The starting design is a 68-residue minibinder that lays a helix and a strand against its target, a phage protein from Betaproteobacteria. All structures and binding effects here are computed, not measured.

Target: MLITFHSKATAEVLMRTSDAAPLLQLIGKLDSDHIPEQGVFTPEQLPAAIAALEAAIARQSAPADDEDHPDKEPVHPVDREVSLQQRAYPLLDMMRQSLAARASLTWSVSRGW

Starting binder: SERLNEDEKEFVRDLIRVFRRYLRRPRGMVYFMLKGRPHPFRSDDPREFRRAVRRRIRYLRRLLRENQ

Predicted complex (target, then binder):
Amino acid sequence: MLITFHSKATAEVLMRTSDAAPLLQLIGKLDSDHIPEQGVFTPEQLPAAIAALEAAIARQSAPADDEDHPDKEPVHPVDREVSLQQRAYPLLDMMRQSLAARASLTWSVSRGW
Amino acid sequence: SERLNEDEKEFVRDLIRVFRRYLRRPRGMVYFMLKGRPHPFRSDDPREFRRAVRRRIRYLRRLLRENQ
């Protein structure tokens, strides 16, 4: 299933519900892996949501995982786990822009209506 | 070539449907997530945006063909 995040402050973010559920759980919007068909972050809720994602990213990055591969060479193990920072970035960026604009951030779940 | 499971194939089909709607109503920027990776594209010009969307649709269709 596809989830669409919308805010008047930004472009839309499209992801699988299975990719979105862990992010929404970290933020405290979900108690399970089921995403309601619609939802909202009001501008008043966005600071806490941003802080929750930032804290979760910081916990994952707490070990010193410096890479000695600068982005100059494309050395990629395609089977490596994508970091939480990479998975969260589009939603986190959207939240930051929505907060700055005092805009709500909403989502809807669809099957490609 | 990327390997897709059945859930990812369904998502890619849904993305194509959404992107076809964007050809009628362009957006400024779109992120989509595949294999946990973001795939952004942005344009302030509706014609450039539609070209980028058409390129994404061709890519997603090729990806489905390679995973039949």

The binder's first strand pairs with a target strand, its Y31 and M33 making backbone hydrogen bonds along target E12 to L14. Its first helix covers target L2 and L14 with largely hydrophobic side chains. At the margins, binder D7 forms a salt bridge with target R16, binder R27 forms one with target E12, and binder P38 rests on target P90.

## Trial 1: positions 11 and 15

If F to L at position 11 and L to A at position 15 were adopted in the binder, would they be worth keeping?

Result: No, predicted binding declines sharply. In the starting helix, F11 lies against target L2, M15 and R16, and L15 against target L2 and L14. The variant cannot be placed reliably on the target. Shrinking both side chains probably leaves this hydrophobic patch underfilled.

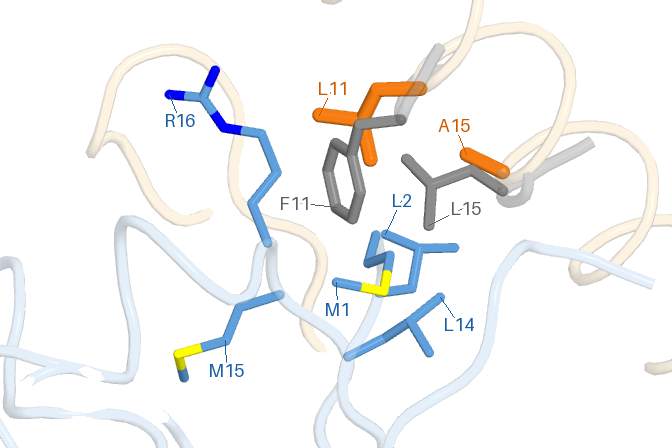
F to L at position 11 and L to A at position 15 near target L2, L14, M15 and R16, with old side chains gray, new ones orange and target residues blue. Here and below, any dashes link polar atoms that lie close in one sampled model; some don't hold up in repeat predictions, and the text doesn't count them.

## Trial 2: positions 11 and 32

Do F to Y at position 11 and F to W at position 32 weaken the interaction?

Result: No, the modelled interaction tightens. Y11 keeps the contacts with target L2, M15 and R16 and adds a hydrogen bond to the backbone of target L14. W32 leans on that leucine as F32 does. Either the hydroxyl or the larger ring could be responsible, and both enter the incumbent, the best design so far.

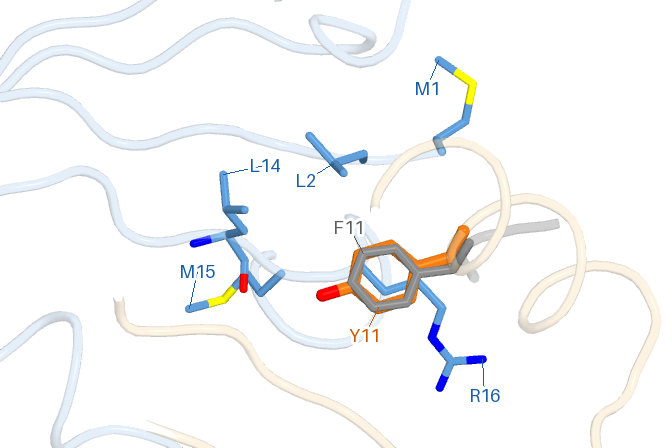
F to Y at position 11, beside target L2, L14, M15 and R16.

## Trial 3: positions 30 and 36

Suppose V to I at position 30 and G to H at position 36 are swapped in. Is that an upgrade?

Result: No, a large predicted downgrade. In the incumbent, V30 grazes target A11 and E12, while G36, in a loop, skims target D19, V82, Q86 and R87. No dependable binding arrangement emerges for the variant. Added bulk may be the trouble at either site.

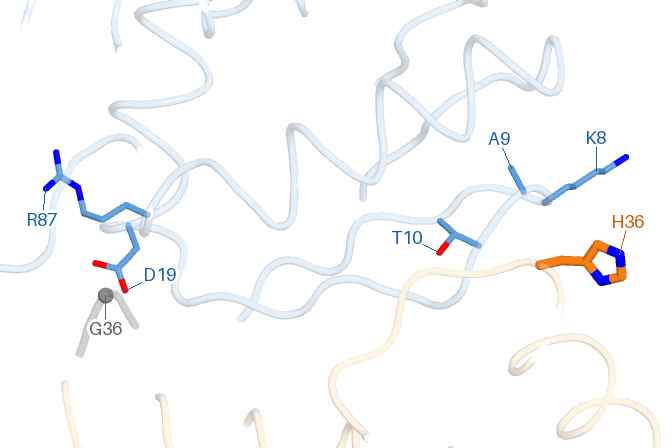
G to H at position 36, overlaid on the earlier pose, with target D19 and R87.

## Trial 4: positions 31 and 35

What are Y to N at position 31 and K to R at position 35 likely to do to binding?

Result: They are predicted to diminish it greatly. Y31 covers target V13, Y89 and P90 and pairs with the backbone of target L14, whereas K35 only brushes target V82. The variant's placement is uncertain. Small, polar asparagine seems a poor match for that nonpolar surface, though its effect is not isolated.

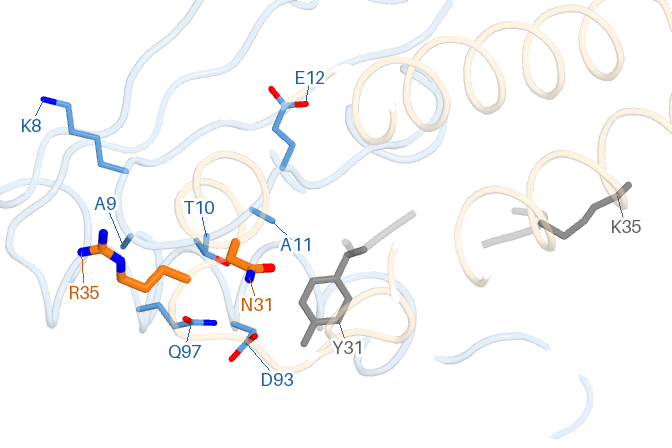
Y to N at position 31 and K to R at position 35, overlaid on the earlier pose, with target K8 to E12.

## Trial 5: position 36

If G to T at position 36 were adopted, would it be worth keeping?

Result: No, computed binding declines steeply. Glycine makes only glancing contact with target D19, V82, Q86 and R87, yet with threonine the binder has no convincing fit. The loop may need glycine's small size or backbone freedom, which would also suit the histidine result in trial 3.

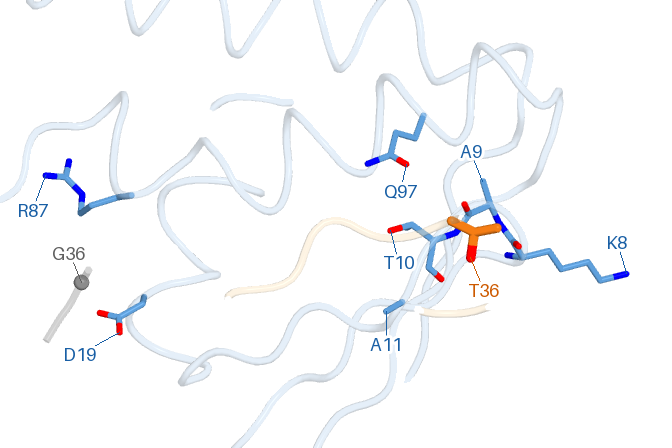
G to T at position 36, overlaid on the earlier pose, with target D19 and R87.

## Trial 6: position 33

Does M to F at position 33 weaken the interaction?

Result: No, the interaction is predicted to tighten, and F33 joins the incumbent. Like methionine, it pairs with the backbone of target L14 and sits among target M15, R87 and P90. Elsewhere, binder R17 loses its packing against target G112. A rigid ring may fill the site better, but the contacts alone do not explain the gain.

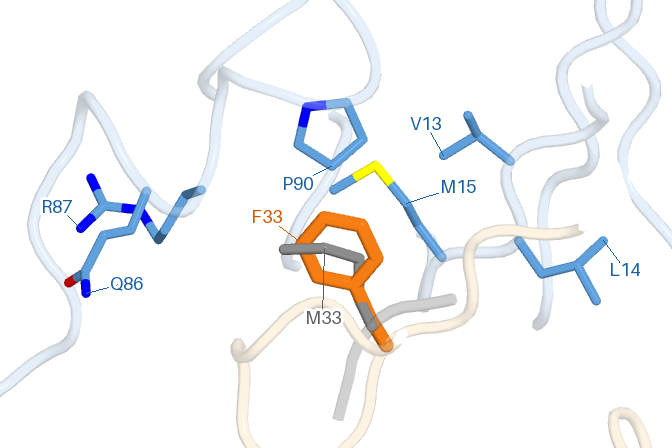
M to F at position 33, among target M15, R87 and P90.

## Trial 7: positions 17 and 33

Suppose R to E at position 17 and F to N at position 33 are introduced. Would binding be upgraded?

Result: No, this is a predicted downgrade. R17 only just reaches target G112 and W113, while F33 engages target L14, M15, R87 and P90. Neither replacement holds a lasting contact. Losing the ring is the likelier cause, although the charge reversal may contribute.

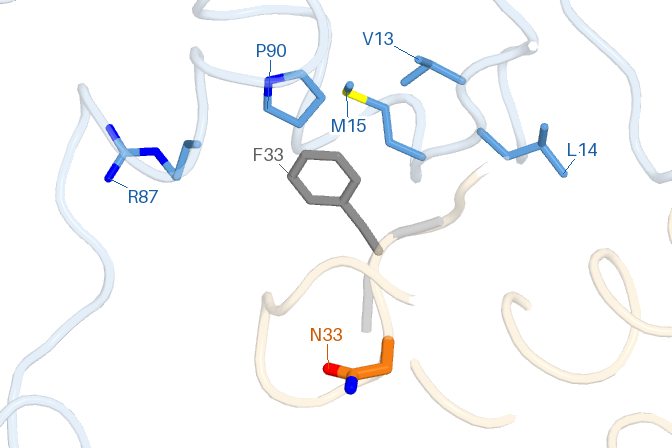
F to N at position 33, with target L14, M15, R87 and P90.

## Trial 8: positions 14 and 29

What is the likely effect of D to E at position 14 and M to E at position 29?

Result: Binding is expected to diminish. Position 14 still meets target L2 and position 29 still meets target A11, so the contacts offer no clear explanation. One possibility is that a new carboxylate near target E12 is unfavorable.

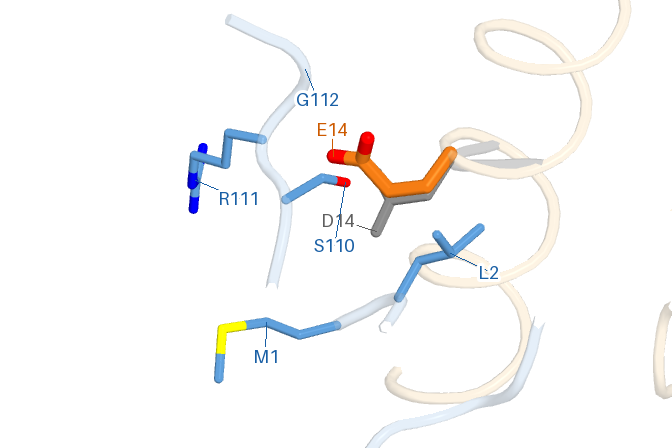
D to E at position 14, near target M1 and L2.

## Trial 9: position 31

Would Y to I at position 31 be worth keeping?

Result: Yes, predicted binding improves, and I31 is carried forward. It preserves the backbone hydrogen bonds to target E12 and L14 and the packing against target V13 and P90. Binder R37 also gains a hydrogen bond to the backbone of target R80. Isoleucine is beta-branched and favors strands, so it may steady the pairing while still covering the nonpolar surface.

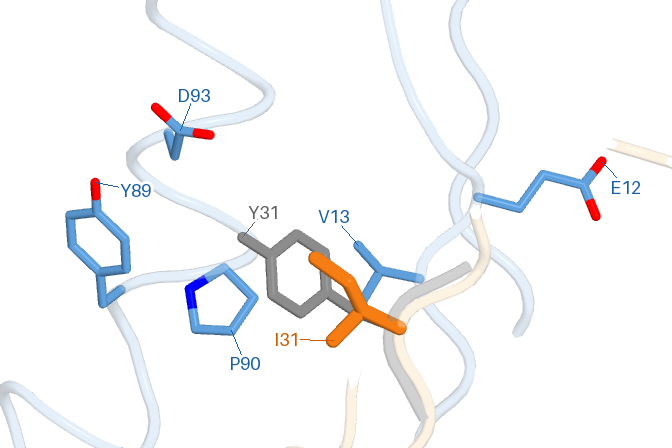
Y to I at position 31, beside target V13, Y89 and P90.

## Trial 10: position 29

Does M to R at position 29 loosen the binder's hold on the target?

Result: No, the modelled interaction is essentially unaffected. Arginine retains the contact with target A11 and adds backbone pairing with target E12. Binder E8 gains a salt bridge to target R16, but binder R37 loses its bond to target R80. These shifts may cancel, and the incumbent keeps M29.

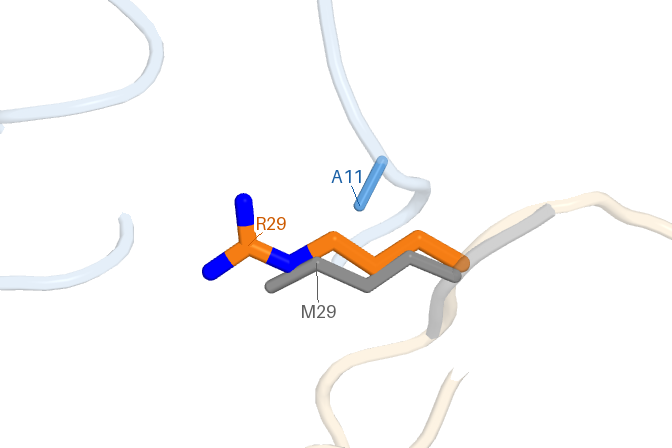
M to R at position 29, next to target A11.

## Trial 11: positions 7 and 8

Suppose the binder takes D to P at position 7 and E to Q at position 8. Is that an upgrade?

Result: No, a severe downgrade in predicted binding. The salt bridge from D7 to target R16 gives way to a faint contact, while position 8 remains at the fringe of that arginine. Binder Y11 loses its hydrogen bond to target L14, and binder Y22 its packing there. The pair removes negative charge beside target R16, and proline may also distort the helix.

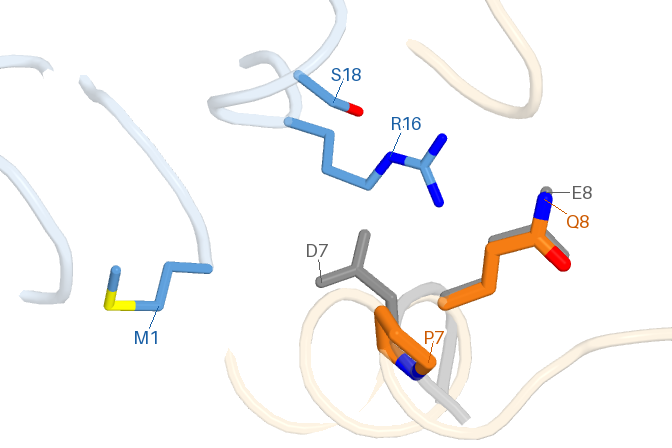
D to P at position 7 and E to Q at position 8, near target R16 and S18.

## Trial 12: positions 35 and 38

What are K to V at position 35 and P to H at position 38 likely to do?

Result: They greatly diminish computed binding. Position 35 trades a light touch on target V82 for packing against target R80, and H38 stays on target P90. Binder R3, E8 and M29 gain polar contacts, while binder Y22, F33 and R37 lose contacts with target L14, V13 and R80, respectively. The cause is unclear, though proline may help shape the second strand.

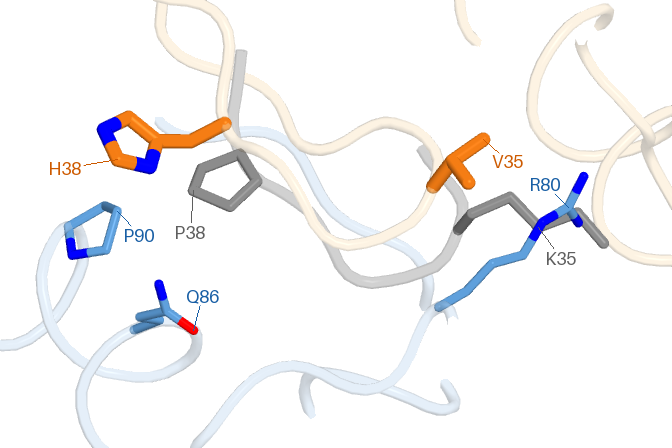
K to V at position 35 and P to H at position 38, with target R80, Q86 and P90.

## Trial 13: position 11

If Y to Q at position 11 were adopted, would it deserve to stay?

Result: No, predicted binding falls a long way. Y11 spreads its ring over target L2, M15 and R16 and hydrogen-bonds to the backbone of target L14. With glutamine, no trustworthy complex emerges. Glutamine can also form hydrogen bonds, so the missing ring is the probable reason.

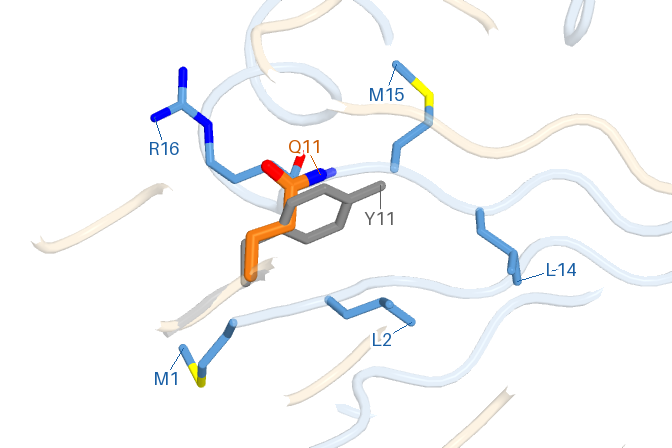
Y to Q at position 11, overlaid on the earlier pose, with target L2, L14, M15 and R16.

## Trial 14: positions 11 and 19

Do Y to K at position 11 and F to Y at position 19 weaken the interaction?

Result: Yes, the predicted interaction is much weaker. The incumbent has Y11 against target L2, M15 and R16 and F19 against target L14, but the variant has no well-defined position. Lysine would bring positive charge near target R16, and tyrosine a hydroxyl near a nonpolar contact. Either could hurt.

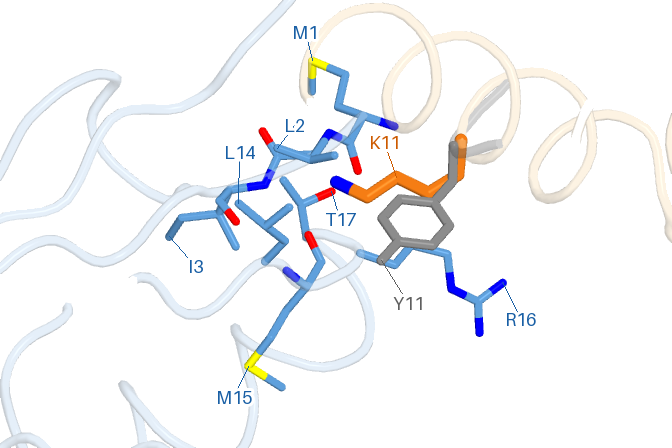
Y to K at position 11, overlaid on the earlier pose, with target L2, M15 and R16.

## Trial 15: positions 30 and 31

Suppose V to A at position 30 and I to L at position 31 are swapped in. Would that be an upgrade?

Result: No, a major predicted downgrade. V30 touches target L14, and I31 pairs with the target strand while covering target V13 and P90. The variant cannot be positioned with any certainty. Both substitutions remove beta-branching, which may destabilize the strand, although the earlier Y31 shows that branching is not essential at position 31.

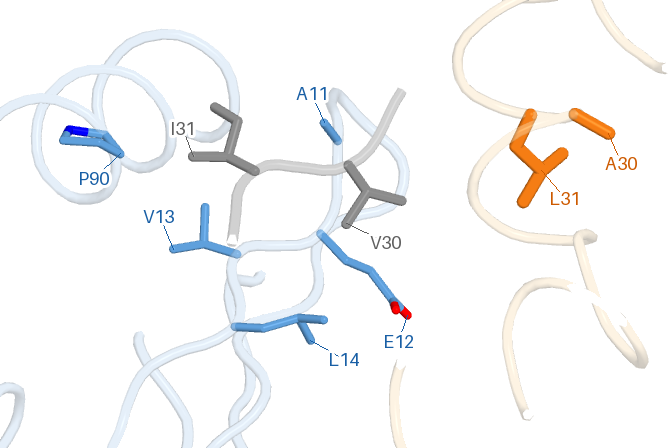
V to A at position 30 and I to L at position 31, overlaid on the earlier pose, with target V13, L14 and P90.

## Trial 16: position 27

What is R to N at position 27 likely to do to binding?

Result: It is expected to diminish it. R27 forms a salt bridge with target E12, which the shorter, neutral asparagine hardly reaches. This suggests that the glutamate is best met by a positive charge.

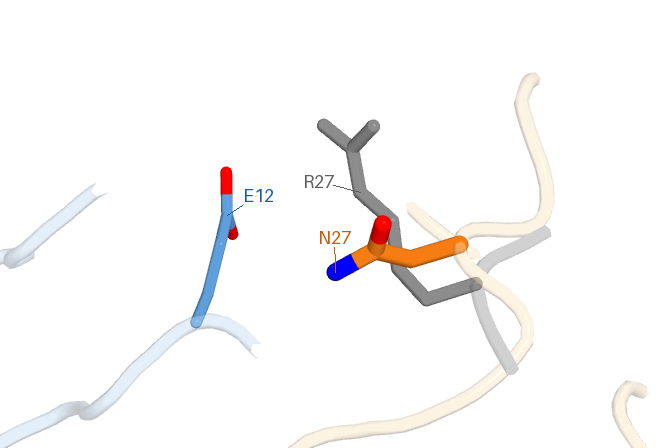
R to N at position 27, near target E12.

## Trial 17: positions 29 and 42

If M to R at position 29 and R to S at position 42 were adopted, would they be worth keeping?

Result: Yes, modelled binding improves, and both enter the incumbent. Where M29 meets only target A11, R29 also lies against target T10, hydrogen-bonds to its backbone and pairs with the backbone of target E12. Binder R25 takes over the salt bridge to target E12 from R27, and I31 reaches target A11, while V18 and R37 let go of target L14 and R80.

Position 42 has no persistent target contact before or after. Yet R29 alone makes little difference in trial 10, so S42 appears to help indirectly, by itself or together with R29.

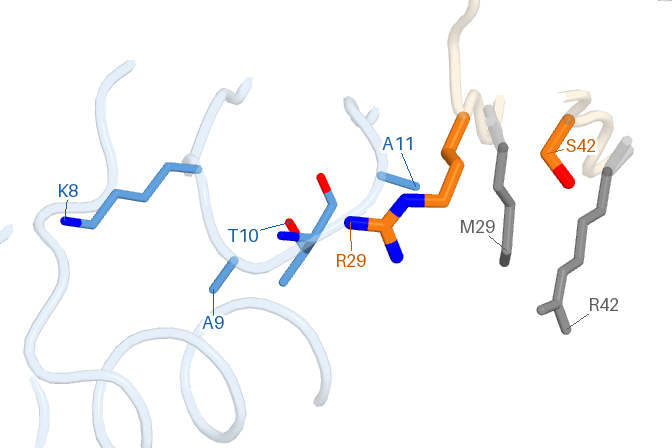
M to R at position 29 and R to S at position 42, with target K8 to A11.

## Trial 18: position 33

Does F to M at position 33 weaken the interaction?

Result: No, predicted binding is about the same, and the incumbent keeps F33. Methionine holds the backbone bond to target L14 and the contacts with target M15 and P90, but not those with target V13 and R87. Binder V30, I31 and P38 also lose some packing. The contacts do not explain why this costs so little, and the ring's advantage in trial 6 may depend on its surroundings.

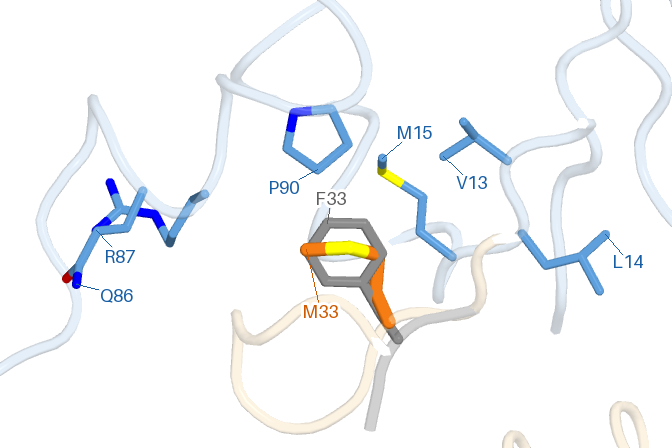
F to M at position 33, among target V13, M15, R87 and P90.

## Trial 19: position 19

Suppose F to M at position 19 is swapped in. Is that an upgrade?

Result: No, a downgrade in computed binding. F19 rests on target L14, whereas methionine makes no stable contact. Binder V18 now reaches that leucine, but R25, R29 and I31 lose their salt bridge, hydrogen bond and packing with target E12, T10 and A11, respectively. The ring may brace the neighboring loop and strand, and it is retained.

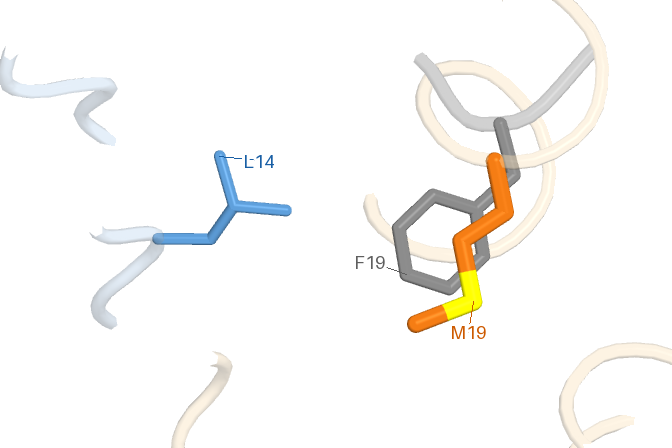
F to M at position 19, beside target L14.

## What the target wants

The best design overall comes from trial 17: SERLNEDEKEYVRDLIRVFRRYLRRPRGRVIWFLKGRPHPFSSDDPREFRRAVRRRIRYLRRLLRENQ

It carries Y11, R29, I31, W32, F33 and S42, and is predicted to bind far better than the start, with a confidently modelled interface.

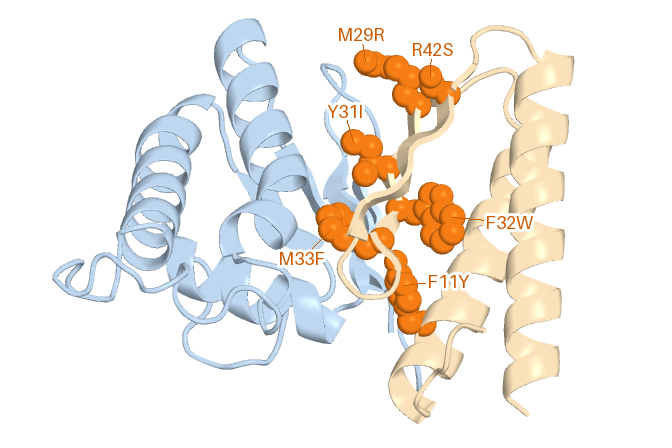
The whole final complex, with the target pale blue, the binder pale orange and side chains that differ from the start as orange spheres.

The predictions favor a binder strand that pairs with the backbone of target E12 and L14 and presents hydrophobic side chains. Isoleucine at position 31 suits target V13 and P90, while position 33 takes phenylalanine or, in the final setting, methionine. Binder L15, F19, V30 and W32 surround target L14. Position 11 does best with an aromatic ring over target L2, M15 and R16, and tyrosine there adds a hydrogen bond.

At the margins, the predictions favor complementary charges: binder D7 facing target R16, and a loop arginine facing target E12. R29 brings a gain only in company with S42. They disfavor replacing the rings at positions 11 and 19 or the glycine at position 36. On the weaker evidence of paired substitutions, they also argue against proline at position 7, asparagine at position 31 or 33, alanine at position 15 or 30, and the loss of P38.